Target, an AlgP family protein from Pseudomonadaceae: MSAKKSKKAVPTPLHLLQQLSQSLLEHLDDACTQALADAEKLLAKLEKQRGKAQDKLHGAHGKLQAAAAAGKAKAQSKARKGIDELEGLLSALEDRQAETRVYIVQLKKDAQQSLKLAQGVEKVKEAADKALDA

Starting minibinder, 66 residues: SIEELKSAMRRDLKKVKEAFGIDNPELDKMLDELDDDDDGGNPPKVIKRAIPVVEFFFKLMLAIAN

Co-folded model of the target and the binder:
């Protein structure tokens, strides 16, 4: 007396949930992929900005050294202020990079969980399809 | 896109609530969070909300399959 009924033209509650879950998982995968790509681009941009700031900091130290050698007190004070500003910028860029790397790890973790859920949904669909065909 | 994901979550939660006649606090909470939270299209927040929604649907599928 096992399930020989095969004339189900109307979606069952299980098929509805499987369809909704599969569709939602596709949107989630697309969202994760796009967000990860954007985060990688941001990280590359921050690396470029950090390199430029480091070059400027090197130049600022050169200006301080030259001002000190020439005994120019106002030039020394101005160079020092520029160094302080660049060090602050570098610290902010490094913080932003660390934050972005944590964000990327979280995205990858969510993408892995999404894959596990997609595999589970597929197994339920396969079991449901097999029961209907039997 | 994030906007498509958010729209899909709201639509699907409402469909499940209507189709199954569910008065479930967990489902209502998920709908409220989608409506009330101005995440400004913040991908981590929207993505993190989708996982529990799919998990909820999966739990329902398992309950029905048993």
């Amino acid at each position: 007396m096992s399930a020989k009924k095969s004339k189900k033209a109307v979606p069952t509650p299980l098929h509805l949930l499987q369809q909704l879950s599969q569709s939602l998982l596709e949107h989630l995968d697309d969202a994760c992929t796009q967000a990860l790509a954007d985060a990688e681009k941001l990280l590359a941009k921050l690396e470029k900005q950090r390199g430029k700031a480091q070059d400027k900091l090197h130049g600022a130290h050169g200006k301080l050294q030259a001002a000190a050698a020439a005994g120019k007190a106002k030039a020394q004070s101005k160079a020092r202020k520029g160094i302080d500003e660049l060090e602050g910028l570098l610290s902010a860029l490094e913080d932003r990079q660390a934050e972005t790397r944590v964000y990327i790890v979280q995205l990858k973790k969510d993408a892995q969980q999404s894959l596990k859920l997609a595999q589970g949904v597929e197994k339920v669909k396969e079991a449901a399809d097999k029961a209907l065909d039997a | 896109s994030i906007e498509e994901l958010k729209s899909a979550m709201r639509r699907d939660l409402k469909k499940v609530k209507e189709a199954f006649g569910i008065d479930n606090p967990e489902l209502d909470k998920m709908l409220d969070e989608l409506d009330d939270d101005d995440d400004g299209g913040n991908p981590p927040k929207v993505i993190k909300r989708a996982i529990p929604v799919v998990e909820f649907f999966f739990k329902l599928m398992l309950a029905i399959a048993n």

The target site was helical and largely hydrophobic, running from Pro13 to Ala35 on one side and Tyr103 to Val124 on the other, with a polar patch at Gln106, Asp110 and Gln113. The binder met it with helices 1 and 3.

All structures and binding outcomes here came from computation, not experiment. Each design mutated the reference, meaning the best design so far, and mutations were dropped unless they produced a new reference.

## Design 1: positions 16 and 57

With the starting design as baseline, Val16Leu plus Phe57Val sharply lowered predicted affinity. On helix 1, the larger residue 16 shifted from target Leu17 to Leu20, which binder Lys15 stopped touching. On helix 3, the smaller residue 57 kept target Leu17 but traded Leu20 for Ser21. Either change could have disturbed packing against these leucines.

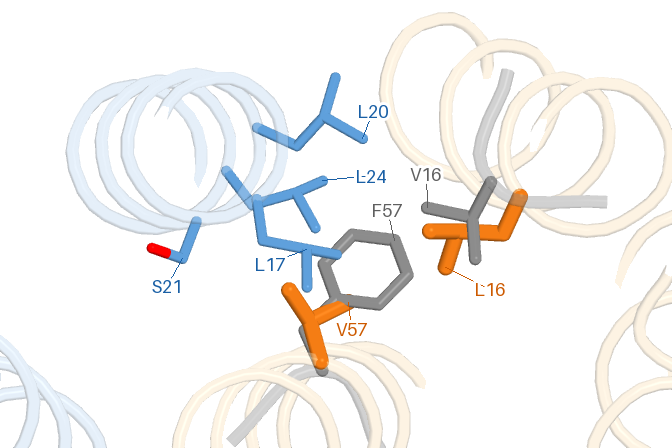
Phe57Val and Val16Leu near target Leu17, Leu20, Ser21 and Leu24, with old side chains gray, new ones orange and target residues blue. These views use one predicted model apiece and draw its polar contacts as dashes; the text follows the consensus of the predictions, so the two can differ.

## Design 2: positions 8 and 12

Ala8Asn with Asp12Glu hurt predicted binding badly. The original helix 1 residues had rested against target His27 and Leu20, respectively. Both replacements were larger, but the variant could not be placed reliably, so crowding was only a guess.

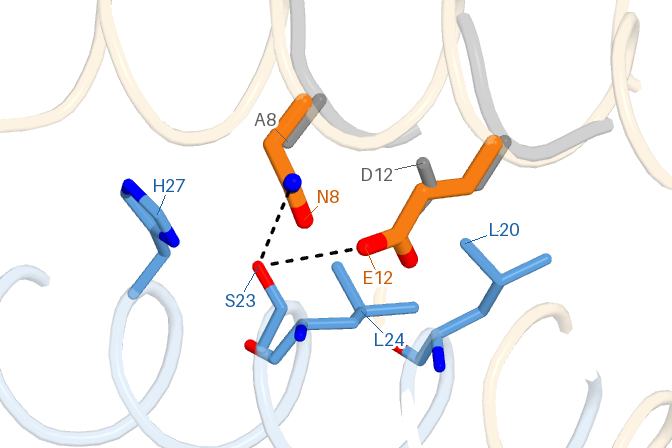
Ala8Asn and Asp12Glu beside target Leu20, Ser23, Leu24 and His27.

## Design 3: positions 4 and 20

Versus the reference, Glu4Asp plus Phe20Leu was predicted to bind about equally well. Either acid at binder position 4 only grazed target His27. The new leucine covered target Pro13 and Leu17 as phenylalanine had, suggesting that this patch did not require an aromatic ring.

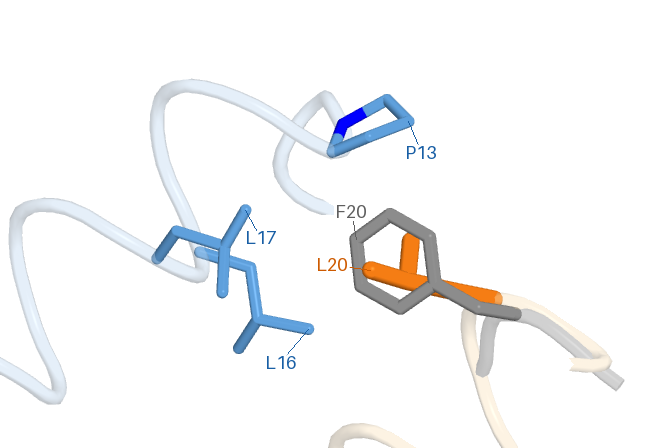
Phe20Leu against target Pro13, Leu16 and Leu17.

## Design 4: positions 50 and 57

With Ala50Ile and Phe57Ser, modelled binding suffered severely. Binder Ala50 had sat against target Leu28, and Phe57 against Leu17 and Leu20. No trustworthy pose emerged. A branched chain might have crowded the first spot, while a small polar serine would poorly cover the second.

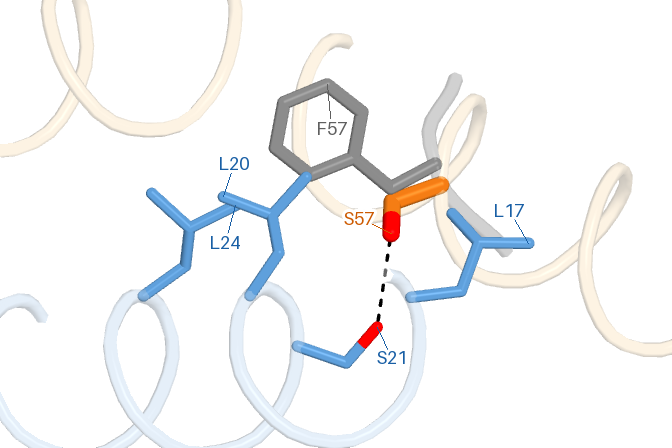
Phe57Ser near target Leu17, Leu20, Ser21 and Leu24.

## Design 5: positions 5 and 61

When Leu5His and Met61Tyr were introduced, predicted binding weakened greatly. Binder Leu5 had packed against target His27, Leu28 and Ala31, while Met61 reached Leu14, Leu17, Gln18, Val121 and Val124. The variant's placement was uncertain, but rigid, partly polar rings seemed poor substitutes for these greasy chains.

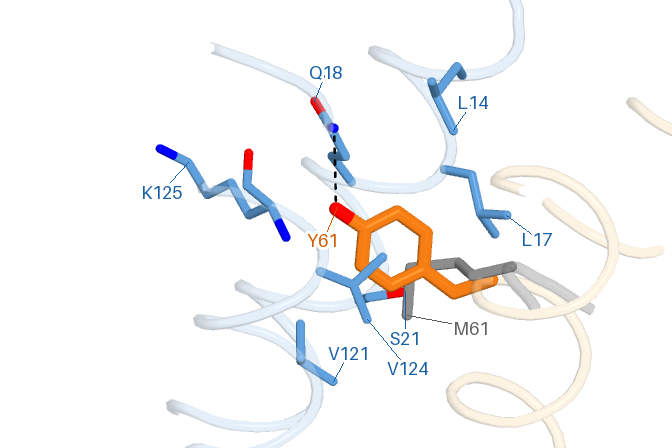
Met61Tyr among target Leu14, Leu17, Gln18, Val121 and Val124.

## Design 6: positions 53 and 61

For the Val53Ile and Met61Leu variant, computed binding strength shrank. Residue 53 now only brushed target Leu24, despite its extra carbon. Leu61 kept target Leu17, Gln18 and Val121 but missed Leu14 and Val124, probably for lack of methionine's reach. Binder Ile64 picked up target Leu14, apparently without making up the difference.

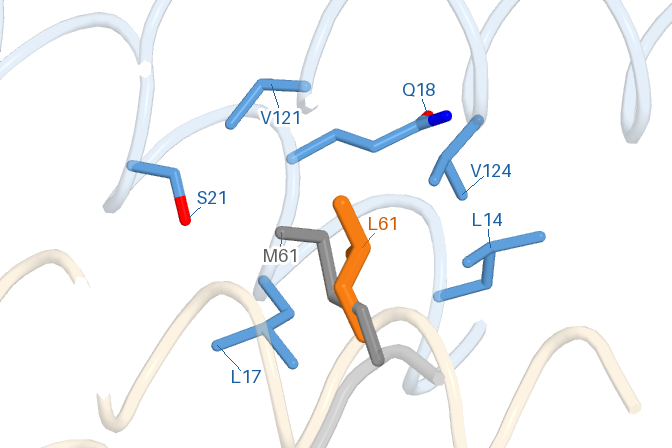
Met61Leu among target Leu14, Leu17, Gln18, Val121 and Val124.

## Design 7: positions 20 and 61

Against the reference, Phe20Gln plus Met61Phe lowered predicted affinity steeply. One put a polar amide where the binder had covered target Pro13 and Leu17, and the other put another ring in methionine's pocket. Without a dependable pose, the cause stayed open.

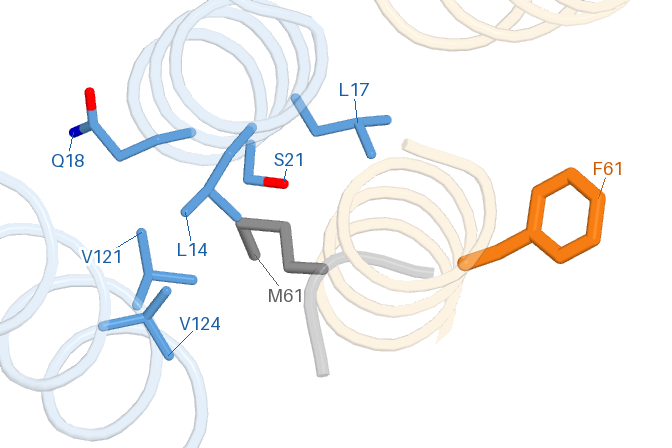
Met61Phe laid onto the earlier design's pose, near target Leu14, Leu17, Val121 and Val124.

## Design 8: positions 4 and 58

Glu4Thr with Phe58Leu helped predicted binding. Thr4 packed against target His27, which glutamate had hardly reached. On helix 3, Leu58 kept target Gly120 and Val121 but gave up Val124, which binder Leu62 took over, while binder Pro43 gained target Tyr103. Removing the ring may have let the helix settle closer, though threonine could equally have been responsible. This became the reference.

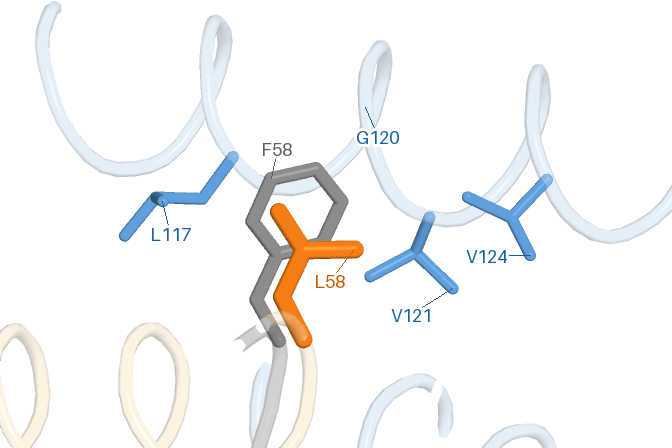
Phe58Leu facing target Leu117, Gly120, Val121 and Val124.

## Design 9: positions 44 and 62

Versus the new reference, Pro44Gln plus Leu62Ile was predicted to bind better. Near the start of helix 3, proline had touched only target Tyr103. Glutamine kept that contact, reached Leu107 and hydrogen-bonded to Gln106, a plausible benefit of a longer chain with a polar tip. Binder Lys48 also regained its salt bridge to target Asp110. Ile62 touched target Val124 as leucine had, so the contacts pointed toward position 44 without proving it. Both mutations joined the reference.

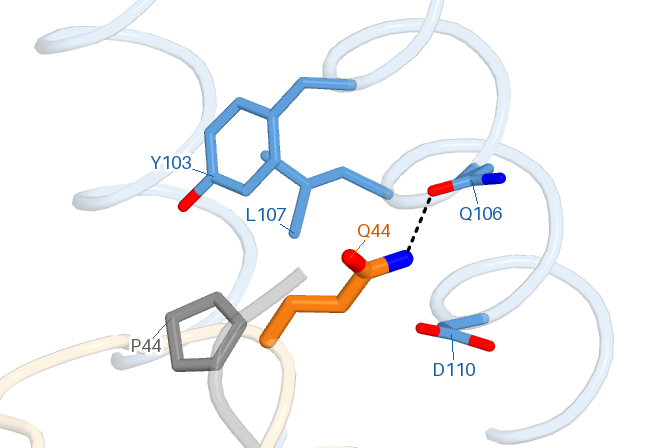
Pro44Gln beside target Tyr103, Gln106, Leu107 and Asp110.

## Design 10: positions 65 and 66

With Ala65Met and Asn66Gln, predicted binding was essentially unaffected. Alanine had only skimmed target Val124, whereas methionine packed against Leu14, Val124, Ala127 and Ala128. The binder's last residue made no lasting contact in either form. The contacts did not explain why the extra packing brought no gain.

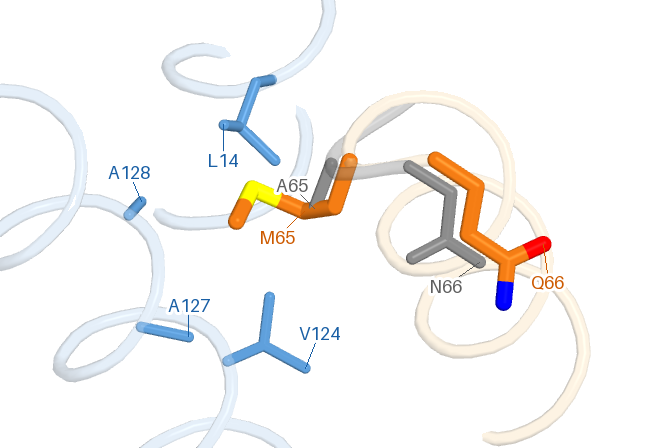
Ala65Met and Asn66Gln near target Leu14, Val124, Ala127 and Ala128.

## Design 11: positions 57 and 65

Introducing Phe57Ile and Ala65Met left modelled binding about the same. Ile57 held target Leu17 but lost Leu20, and Met65 reached target Ala127 and Ala128. Unlike the valine and serine tried earlier, isoleucine may have retained enough hydrophobic bulk at 57, although methionine could have masked a cost.

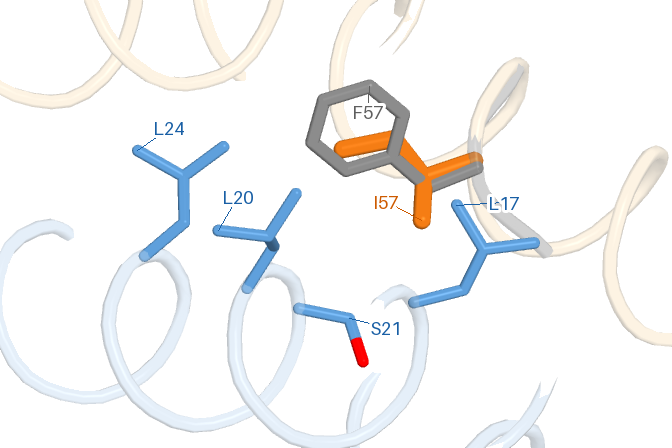
Phe57Ile near target Leu17, Leu20, Ser21 and Leu24.

## Design 12: positions 16 and 20

For Val16Asp plus Phe20Tyr, predicted binding strength fell drastically. Binder Val16 had lightly touched target Leu17 and Leu20, but aspartate met Leu16 instead. Residue 20 moved from target Pro13 and Leu17 to Thr12 and Leu16, and the salt bridge to target Asp110 disappeared. Adding a charge and a hydroxyl to a greasy face may have displaced helix 1.

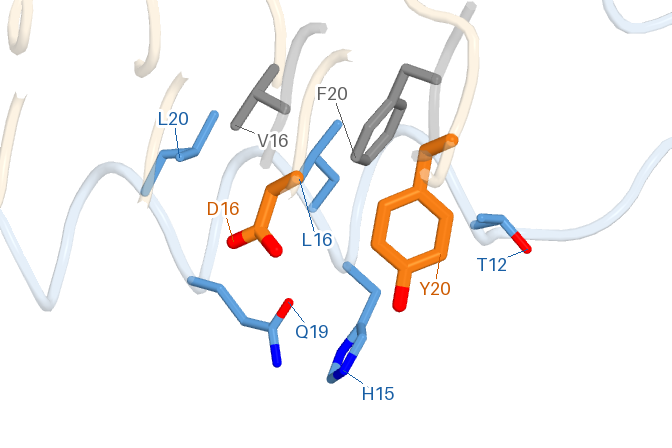
Phe20Tyr and Val16Asp, with the old binder laid onto the new pose, near target Thr12, His15, Leu16, Gln19 and Leu20.

## Design 13: positions 5 and 15

Relative to the reference, Leu5Trp with Lys15Ile lowered predicted affinity. Tryptophan kept target Leu24 and His27 but lost Leu28, and residue 15 switched from target Leu20 to Leu16. Binder Thr4 and Ala50 lost their contacts, and Lys48 its salt bridge. The bulky indole might have forced a shift, so greater hydrophobicity alone did not appear useful.

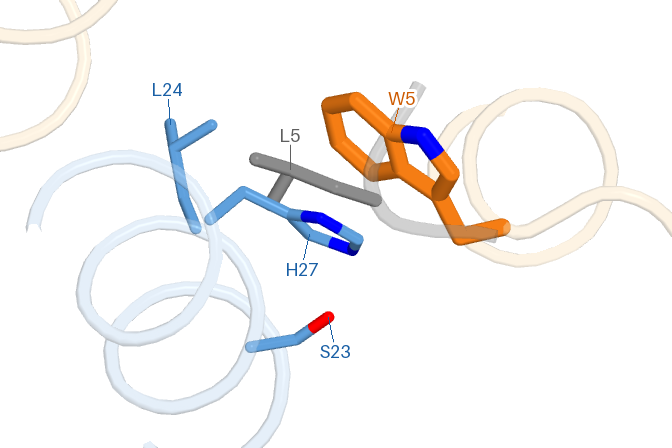
Leu5Trp, with the old binder laid onto the new pose, beside target Ser23, Leu24 and His27.

## Design 14: positions 20 and 54

Phe20Leu with Val54Tyr neither helped nor hurt predicted binding. Residue 20 kept only target Pro13. Mid-helix 3, valine had touched target Leu24, Leu25 and Leu117. Tyrosine packed against Ser21, Leu24, Ser114, Leu117 and Ala118 and hydrogen-bonded to the backbone of Ser21 and Leu25. These gains may have been offset, since binder Ala50 and Val53 lost their packing and Lys48 its salt bridge.

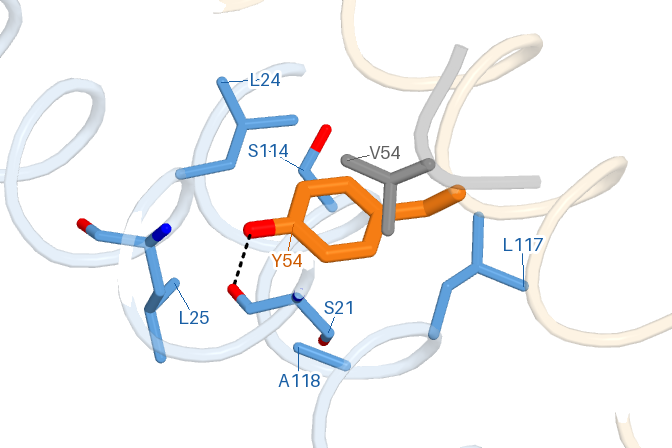
Val54Tyr among target Ser21, Leu24, Leu25, Ser114, Leu117 and Ala118.

## Design 15: positions 5 and 64

Versus the reference, Leu5Asp plus Ile64Val was predicted to bind worse. Leucine had covered target Leu24, His27 and Leu28, while the short, charged aspartate scarcely reached His27. Near the end of helix 3, residue 64 left target Pro13 and just grazed Leu14. Both mutations removed hydrophobic packing, a likely reason for the decline.

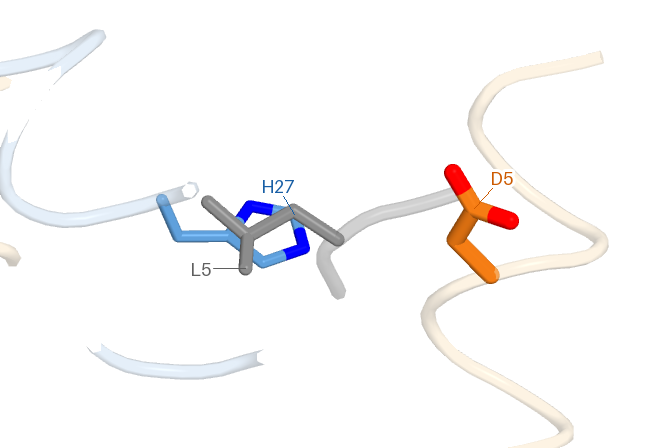
Leu5Asp, with the old binder laid onto the new pose, near target His27.

## Design 16: positions 20 and 48

With Phe20Leu and Lys48Arg, computed binding held steady. The binder's leucine again covered target Pro13 and Leu17. Arginine lost lysine's packing against target Asp110 but preserved the salt bridge, suggesting that either positive side chain could serve.

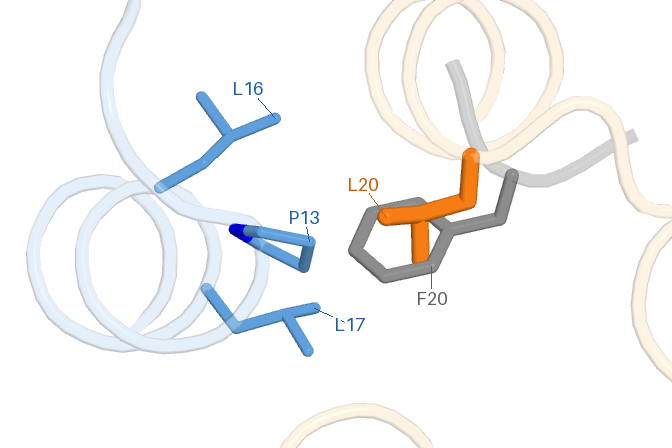
Phe20Leu against target Pro13, Leu16 and Leu17.

## Design 17: positions 44 and 50

When Gln44Ser and Ala50Leu went into the reference, predicted binding weakened dramatically. The short serine kept target Tyr103 but lost Leu107 and the hydrogen bond to Gln106. Leu50 touched target Leu24 as well as Leu28, while binder Leu5 and Val53 both lost Leu24. As with isoleucine earlier, extra bulk at 50 may have crowded the interface, though neither was tried alone.

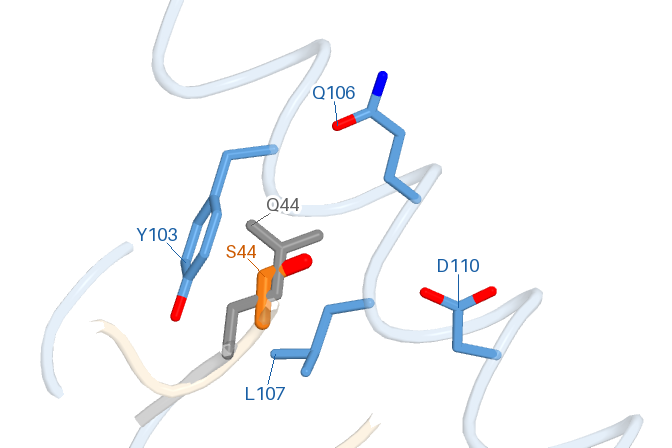
Gln44Ser beside target Tyr103, Gln106, Leu107 and Asp110.

## Design 18: positions 12 and 43

For Asp12Lys plus Pro43Ile, predicted binding strength stayed about level. Lysine kept target Leu20, added Ser23 and Leu24, and hydrogen-bonded to Ser23. Residue 43 moved from target Ala35 to Ala31, while binder Thr4 lost target His27 and Leu5 lost Leu24. Position 12 therefore seemed not to need a negative charge.

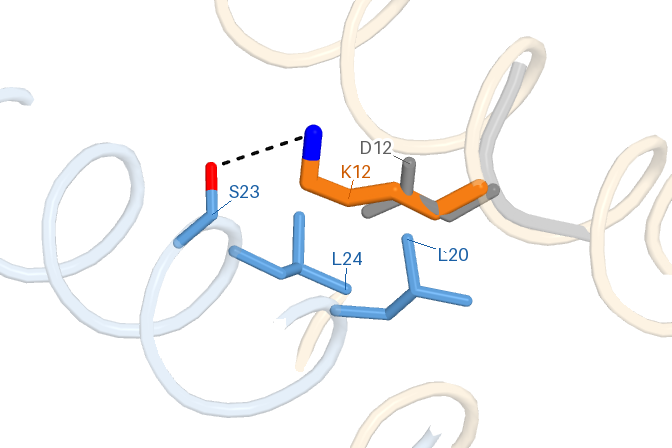
Asp12Lys near target Leu20, Ser23 and Leu24.

## Design 19: positions 44 and 61

Taking the reference as baseline, Gln44Trp with Met61Leu lowered predicted affinity. Tryptophan packed against target Tyr103, Gln106 and Leu107, but its hydrogen bond went to Asp110 instead of Gln106, and binder Lys48 lost its salt bridge. Leu61 again missed target Leu14 and Val124. That repeated loss implicated the leucine, without clearing the tryptophan.

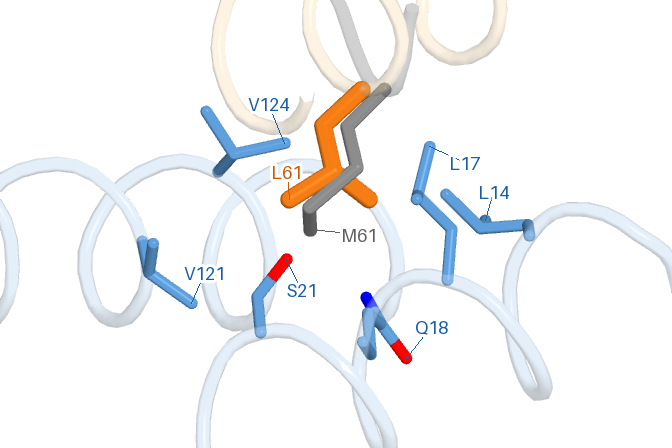
Met61Leu among target Leu14, Leu17, Gln18, Val121 and Val124.

## What the predictions favored

The best design overall was design 9, carrying Glu4Thr, Pro44Gln, Phe58Leu and Leu62Ile. It had a confidently modelled interface and better predicted binding than the start.

Final sequence: SIETLKSAMRRDLKKVKEAFGIDNPELDKMLDELDDDDDGGNPQKVIKRAIPVVEFFLKLMIAIAN

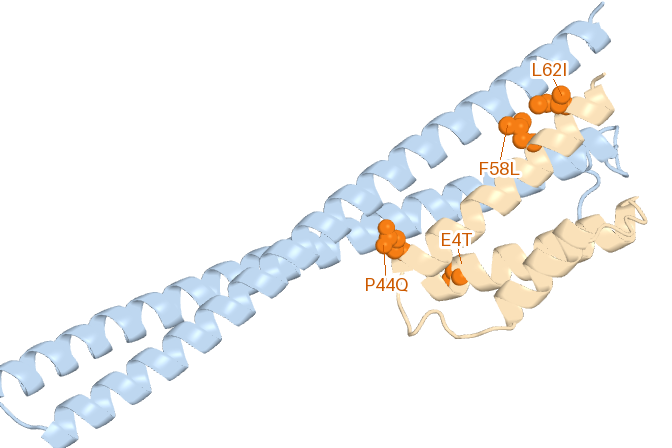
The whole final complex, with the target pale blue, the binder pale orange and side chains that differ from the start as orange spheres.

Because mutations came in pairs, preferences at single positions remained inferences. The predictions favored a closely fitted hydrophobic face on binder helix 3. Ile47 and a small Ala50 covered target Leu28, Val53 and Val54 met Leu24, Phe57 lay over Leu17, and Leu58 faced Gly120 and Val121. A long, flexible Met61 bridged target Leu14 and Val124. Tyrosine at 54 and isoleucine at 57 appeared tolerable.

At the polar patch, the models favored binder Gln44 hydrogen-bonding to target Gln106 and lysine or arginine at 48 pairing with Asp110, while Glu55 retained its hydrogen bond to Gln113. On binder helix 1, they favored Thr4 beside target His27, Leu5 against Leu24 and Leu28, and phenylalanine or leucine at 20 over Pro13.

The predictions argued against rings or leucine at binder position 61, more bulk at 50, valine or serine at 57, polar groups at 20, and the replacements tried for Leu5 and Val16. Extra contacts alone, as at position 65, brought no predicted gain.